The target is the DNA repair protein RadA from a Rikenellaceae bacterium.

Target sequence: MTDPACDLAIVVAILSSNFDLSVSPSYCFAGEVGLSGEIRPVSQIERRVAEAEKLGFSTIFISKYNKPFSNGKKSKIKIIELSDIPSLVRNLFQQ

Starting binder: PSKADKYIDEAAKAIIGSGMRFKTEEEVKKYVKEAVNDEFFKKHKKPLEDAEKEIKKILKKNR

This is the structural model for those sequences.
Amino acid sequence: MTDPACDLAIVVAILSSNFDLSVSPSYCFAGEVGLSGEIRPVSQIERRVAEAEKLGFSTIFISKYNKPFSNGKKSKIKIIELSDIPSLVRNLFQQ
Amino acid sequence: PSKADKYIDEAAKAIIGSGMRFKTEEEVKKYVKEAVNDEFFKKHKKPLEDAEKEIKKILKKNR
């Protein structure tokens, strides 16, 4: 059984490998990718963000459509909210 | 080698931070081998194609 929250990470890995484009090892991703390329909300987003920060990631990429949550007052992780795969690509690779 | 072998190292890095409960790198690699398959590529054909188009625009602009 797969966790749909891993879709986004898998898509990024495929694109990075196929085009030989680097992605920071301090970035992580949590989101489901729909058939049309929409980045969908996932369960337990607050826990996932907190865990990413605890593991030392600098940036987490998530759906713009997750429910609002509190990230704590002194959170160090940057949260980037995205609506679709083209926006993800522009954020990751556009200079 | 499977289709997943090409992507396994990069996918494993990206997945560890997604909040999934993997205890070891081997568990992550096993997951990637199961998840990155023909069905995944069929399901996500359109978003992968759209991403390719966007990457090509970016590479052309960054020249």
């Amino acid at each position: 059984m797969t966790d749909p929250a891993c879709d986004l990470a898998i898509v990024v890995a495929i694109l990075s490998s196929n085009f030989d484009l680097s992605v920071s090892p301090s970035y992580c991703f949590a989101g489901e990718v729909g058939l049309s390329g929409e980045i969908r909300p996932v369960s337990q987003i607050e826990r996932r963000v907190a865990e990413a920060e605890k593991l030392g990631f600098s940036t987490i990429f998530i759906s713009k459509y997750n429910k609002p949550f509190s990230n704590g007052k002194k959170s160090k992780i940057k949260i980037i909210e995205l609506s679709d795969i083209p926006s993800l690509v522009r954020n990751l690779f556009q200079q | 080698p499977s289709k997943a072998d090409k992507y396994i190292d990069e996918a494993a890095k990206a997945i560890i931070g997604s909040g999934m409960r993997f205890k070891t790198e081997e568990e992550v690699k096993k997951y990637v081998k199961e998840a990155v398959n023909d069905e995944f590529f069929k399901k996500h054909k359109k978003p992968l194609e759209d991403a390719e188009k966007e990457i090509k625009k970016i590479l052309k602009k960054n020249r």

Every structure here is computed, and every verdict on binding comes from a prediction rather than a measurement.

## Mutant 1

Assume A14L+Y31M+A51L is introduced into the starting binder. Is binding predicted to drop?

Prediction: Yes, sharply. Originally, binder A14 rests on target A9 and F29, binder Y31 on target T2 and C6, and binder A51 on target L15. The mutant cannot be placed reliably, so its contacts offer no explanation. The starting design remains the running best.

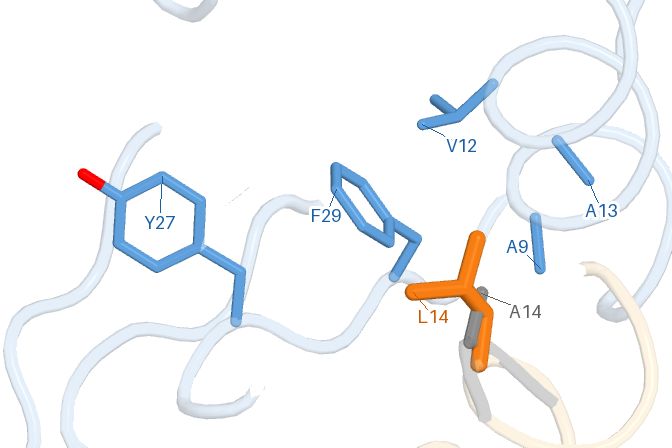
A14L near target A9, V12 and F29, with the old side chain gray, the new one orange and target residues blue. The close-ups each come from a single predicted structure, whose polar contacts are dashed; the text counts only contacts that most of the models share.

## Mutant 2

In what direction, if any, would A14F+S18T move binding?

Prediction: Upward. In the binder's first helix, F14 keeps alanine's contacts and adds target V12, A13 and V23. In the following loop, T18 retains the backbone hydrogen bond to target R48, adds a bond to F29's backbone, and packs against C28, A30 and I60. Both plausibly fill hydrophobic space, and both enter the running best.

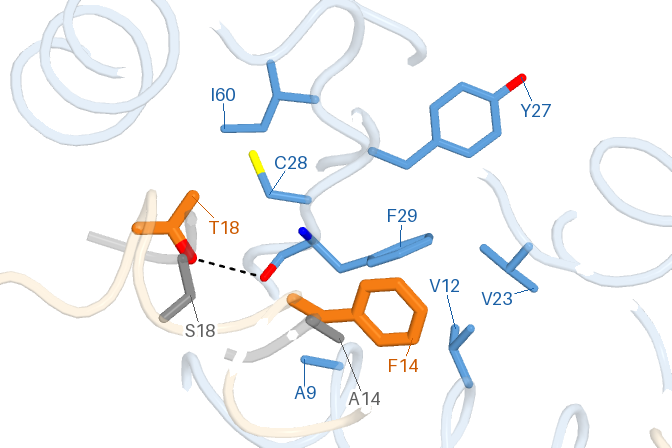
A14F+S18T among target V12, V23, C28, F29 and I60.

## Mutant 3

With E10S+F14A+K43M, would the binder hold the target more firmly?

Prediction: No, less firmly. Binder S10 loses glutamate's hydrogen bond to target S16, and A14 gives up target V12, A13 and V23. Binder M43 meets target L35 as lysine does. The shortened side chains are the likely cost, and the running best stands.

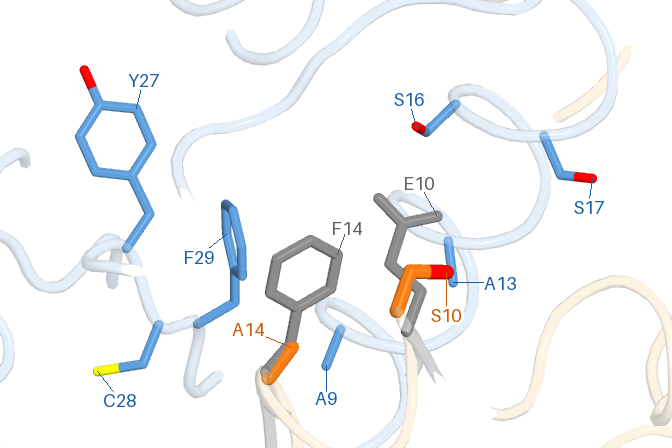
F14A+E10S near target A9, A13, S16 and F29.

## Mutant 4

Suppose the running best gains A11M+M20V+I55Y. Is binding predicted to fall?

Prediction: Yes, so the edits are dropped. Binder M11 adds target A13, and V20 trades target R47 for D3. In the third helix, Y55 keeps target F19, L21 and F93 but loses L15 and V89. A flat, polar-tipped ring may fit this hydrophobic patch less well than branched isoleucine.

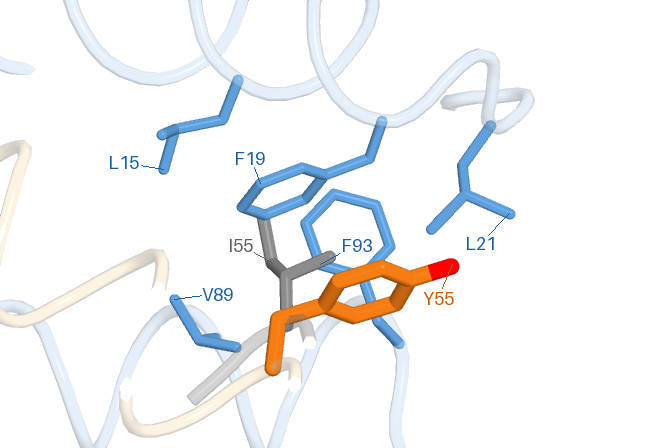
I55Y beside target L15, F19, L21, V89 and F93.

## Mutant 5

Which way, if any, would E10Y+T18W+Y31K shift binding?

Prediction: Downward. Binder Y10 loses the bond to target S16. W18, probably too bulky for threonine's niche, leaves target C28, A30 and I60 for D3, A5 and C6. In the second helix, K31 makes no lasting contact, whereas tyrosine packs and bonds to target D3's backbone. Nothing is kept.

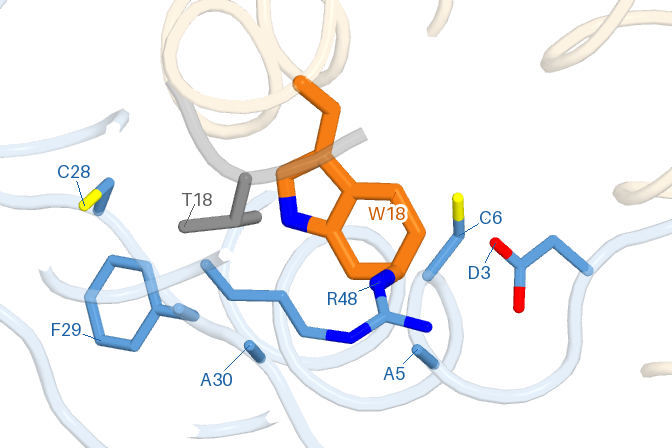
T18W with target D3, A5, C6, C28 and A30.

## Mutant 6

Would F41K+K43V give the binder a firmer hold?

Prediction: No, a weaker one. Binder K41 still meets target I14, but puts a charge where an aromatic ring covers a hydrophobic side chain. The shorter V43 only grazes target L35. Either could matter, and the running best is unchanged.

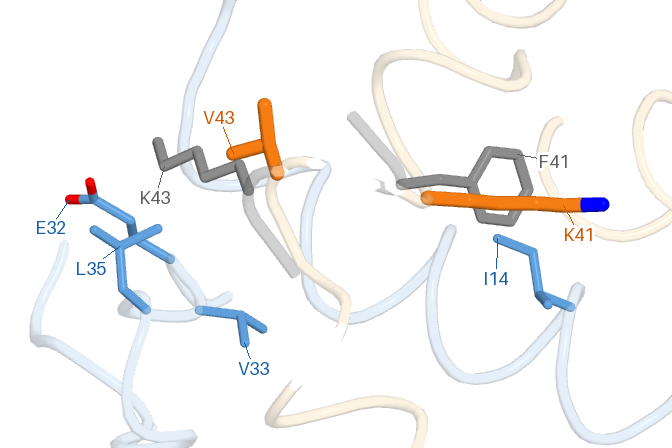
K43V+F41K near target I14 and L35.

## Mutant 7

Assume K6R+F40K is introduced. Is binding predicted to drop?

Prediction: Yes, steeply. Binder R6 gains a salt bridge to target D20, but K40 abandons phenylalanine's packing on target I10 and I14. Neighbouring binder residues Y31 and V36 also lose contacts. Uncovering the hydrophobic patch probably outweighs the new charge pair, and neither edit stays.

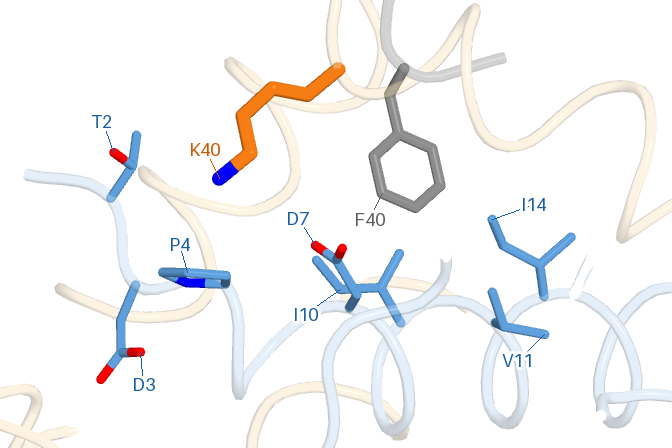
F40K near target T2, D7, I10 and I14.

## Mutant 8

In what direction, if any, would A11E+A35G move binding?

Prediction: Downward. Binder E11 meets target A13 instead of I10, bringing charge to a nonpolar surface. G35 only brushes target I10, as alanine does, but glycine may loosen the binder's second helix. The running best holds.

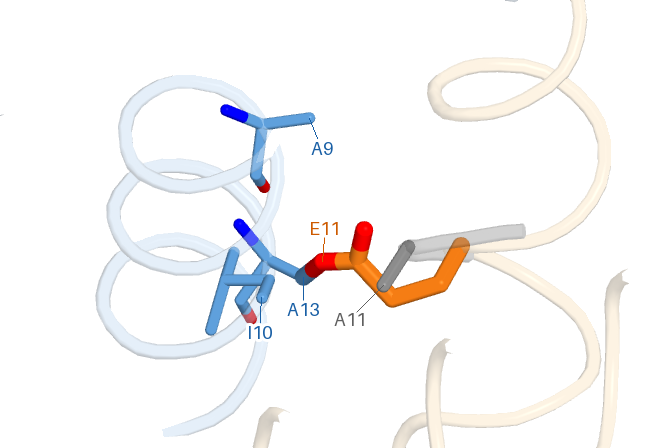
A11E beside target A9, I10 and A13.

## Mutant 9

With T18M+A51Q, would the binder grip more tightly?

Prediction: No, far less tightly. Binder M18 loses threonine's hydrogen bonds and its packing on target C28 and I60. Q51 leaves target L15 for I85 and P86, and binder E54 and I58 also pick up P86. The larger side chain may be displacing the third helix. Both edits are discarded.

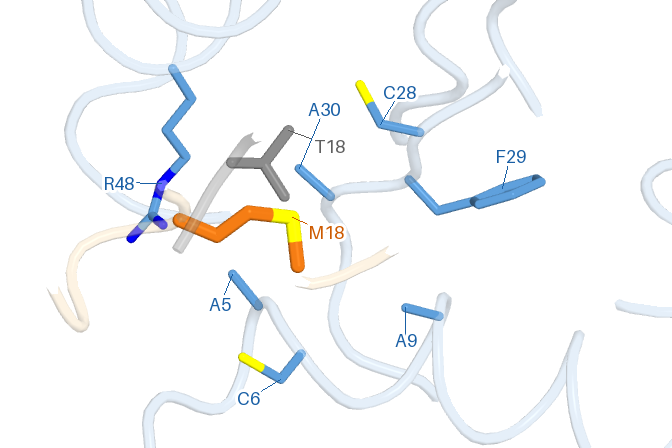
T18M with target C6, C28, F29, A30 and R48.

## Mutant 10

Suppose I15F+R21K+P47T is made. Is binding predicted to weaken?

Prediction: Yes. Binder F15 adds target I10, while K21 lets go of target D3. T47 bonds to target G37's backbone but loses V33 and L35, and binder H44 loses its bond to target V33. The contacts single out no cause, and the running best stays.

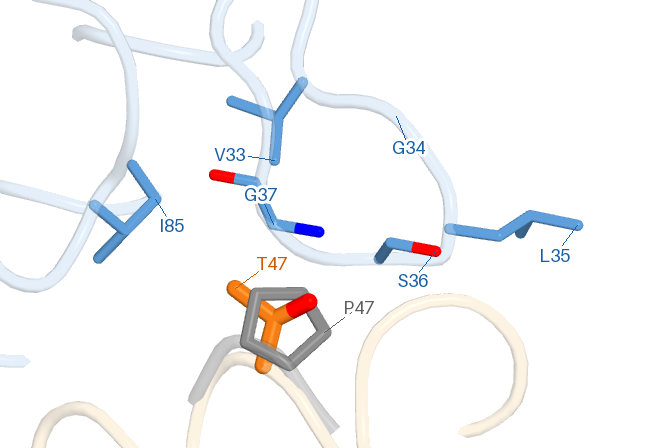
P47T near target V33, L35, G37 and I85.

## Mutant 11

Which way, if any, would A11L+F22M shift binding?

Prediction: Downward. Binder L11 adds target A13, but binder Y7 loses that contact and E10 loses its bond to target S16, which suggests crowding. In the loop, M22 lacks even phenylalanine's light touch on target C6. Neither edit is kept.

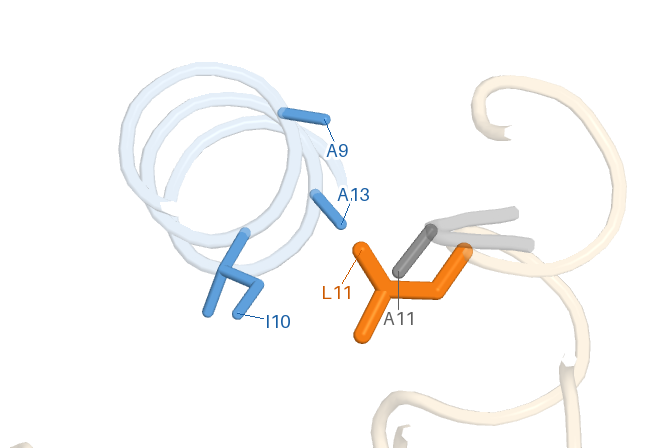
A11L beside target A9, I10 and A13.

## Mutant 12

Would E10K+I16L+P47A make the binder hold on more firmly?

Prediction: Yes, more firmly. Binder K10 keeps glutamate's contacts with target A13 and S16, and L16, like isoleucine, skims target L55 and F57. A47 touches target V33, L35, G37 and I85 more lightly than proline. These changes explain little, though binder F14 gains a backbone bond to target F29, perhaps because the binder settles differently. This becomes the running best.

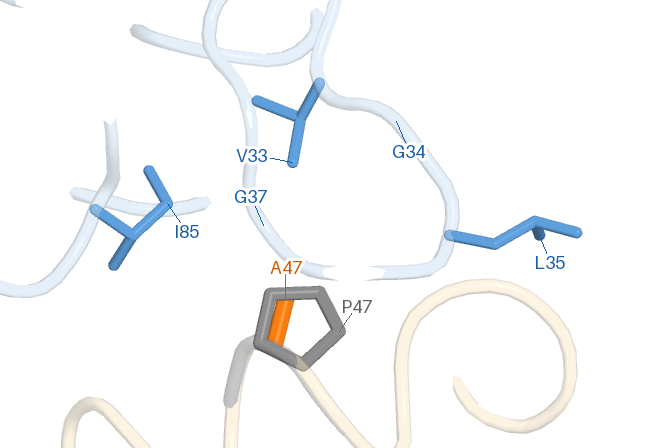
P47A near target V33, L35, G37 and I85.

## Mutant 13

Assume K13R+D50E+A51G is introduced. Is binding predicted to drop?

Prediction: No, it is predicted to rise. Where lysine only grazes target F57, binder R13 packs on F57 and P25 and bonds to P25's backbone. The longer E50 reaches target P86, which aspartate does not. G51 eases off target L15, possibly letting the helix sit closer, as binder F40 and L48 gain target V11. All are carried into the running best.

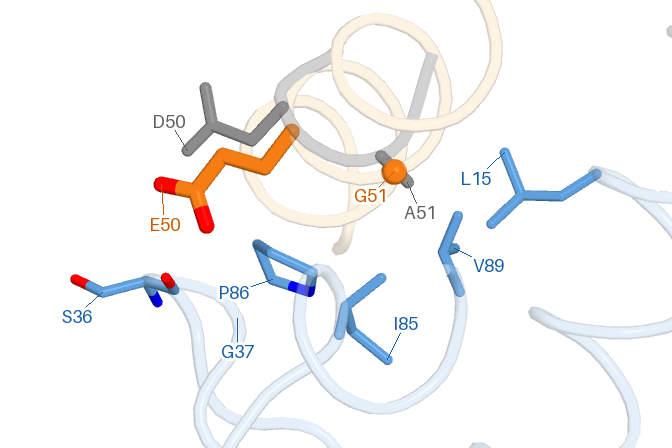
A51G+D50E near target L15, I85, P86 and V89.

## Mutant 14

In what direction, if any, would R13K+V36A move binding?

Prediction: Downward. Binder K13 loses arginine's hold on target P25 and only skims F57, while A36 nearly loses valine's contact with target I10. This supports a role for arginine's long, flat-ended side chain without isolating it. The running best stands.

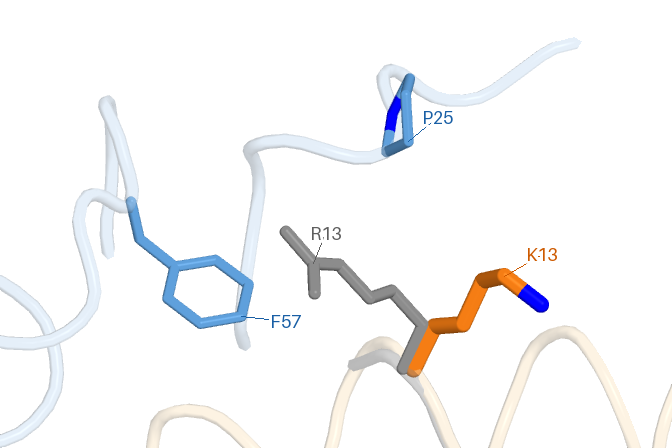
R13K beside target P25 and F57.

## Mutant 15

With Y31D+F40L+K46E, would the binder hold the target more firmly?

Prediction: No, much less firmly. Binder D31 loses tyrosine's contacts with target T2, D3 and C6, and L40 hardly reaches target I10 and I14. E46, like lysine, stays peripheral. Binder F14 and T18 also lose their bonds to target F29, so removing the rings may unsettle the wider interface. Nothing is kept.

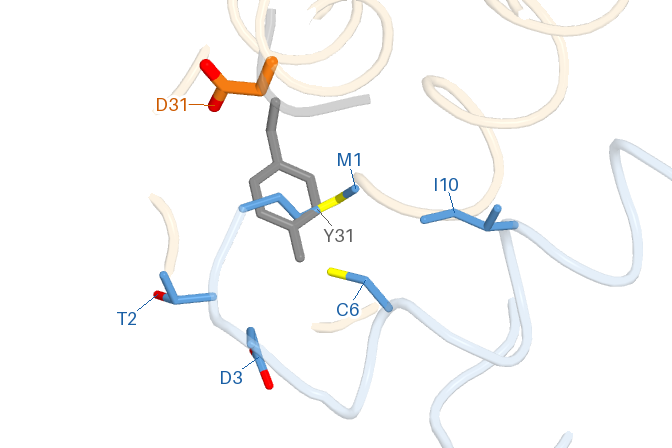
Y31D near target T2, D3 and C6.

## Mutant 16

Suppose F22Y+A35G is made. Is binding predicted to fall?

Prediction: Yes, by a lot. Binder Y22 loses target C6, and G35's faint contact moves from target I10 to M1. Again binder F14 and T18 lose their bonds to target F29. The added hydroxyl or the flexible glycine may disturb how the binder supports its loop. The running best is unchanged.

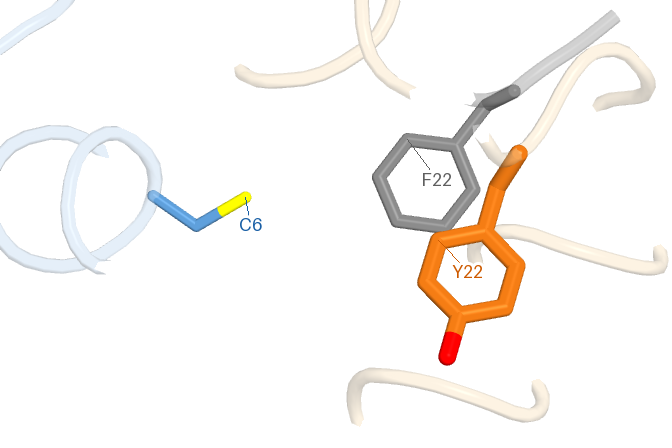
F22Y beside target C6.

## Mutant 17

Which way, if any, would F22L+Y31R+A35L shift binding?

Prediction: Sharply downward. Binder L22 loses target C6, and R31 exchanges tyrosine's contacts for a bond to target M1's backbone. L35 gains packing on target T2, C6 and I10, apparently too little to replace the rings, and binder T18 loses its bond to target F29. The edits are dropped.

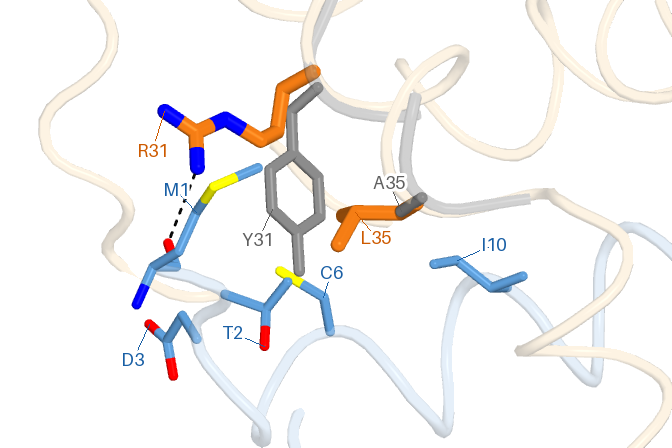
Y31R+A35L near target M1, T2, C6 and I10.

## Mutant 18

Would Y7H+E50R+I55N give the binder a firmer hold?

Prediction: No, a far weaker one. Binder H7 bonds to target S17 but loses A13, and R50 keeps target P86 while bonding to S36's backbone. Polar N55 retains only target L21, losing L15, F19, V89 and F93. That lost hydrophobic cover is the likeliest cause. The running best stays.

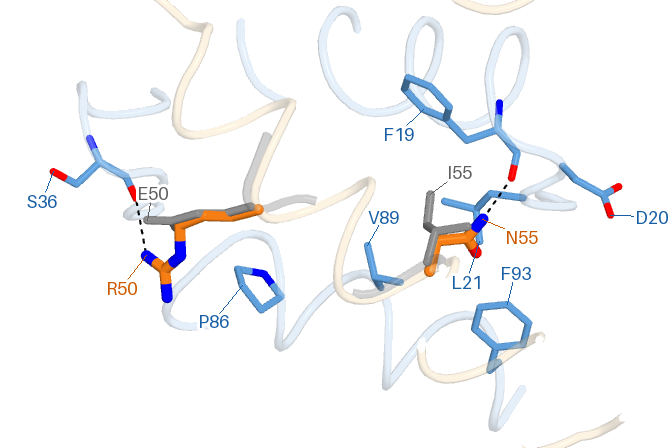
I55N+E50R with target F19, L21, S36, P86, V89 and F93.

## What this target wants

The overall best is mutant 13, predicted to bind far better than the start. It carries E10K+K13R+A14F+I16L+S18T+P47A+D50E+A51G.

Final binder: PSKADKYIDKAARFILGTGMRFKTEEEVKKYVKEAVNDEFFKKHKKALEEGEKEIKKILKKNR

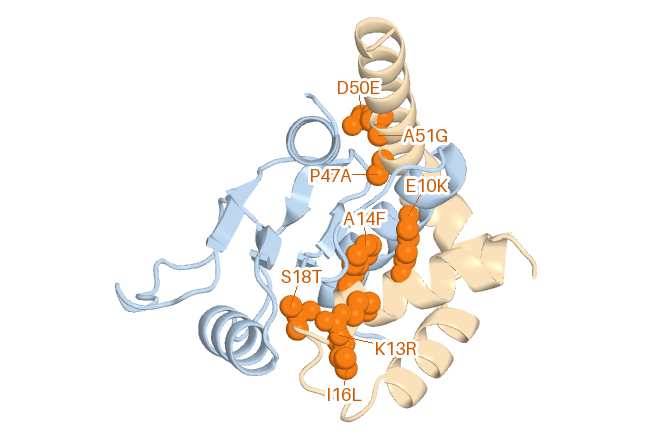
The whole final complex, with the target pale blue, the binder pale orange and side chains that differ from the start as orange spheres.

Since edits always come in groups, individual preferences are inferences. The predictions favor a large aromatic at binder position 14, against target V12, V23 and F29, and a compact threonine at 18 that both packs and bonds to F29's backbone. They favor keeping binder F22 and Y31 around target C6, F40 and F41 over target I14, and branched, nonpolar I55 among target L15, F19, L21, V89 and F93. Long polar side chains suit the edges: binder K10 at target S16, R13 at P25 and E50 at P86.

The predictions also favor small residues at binder positions 11, 47 and 51, and keeping alanine at 35. They argue against bulk at 18, charged or polar groups on the hydrophobic patches, and trading broad packing for an isolated hydrogen bond or salt bridge.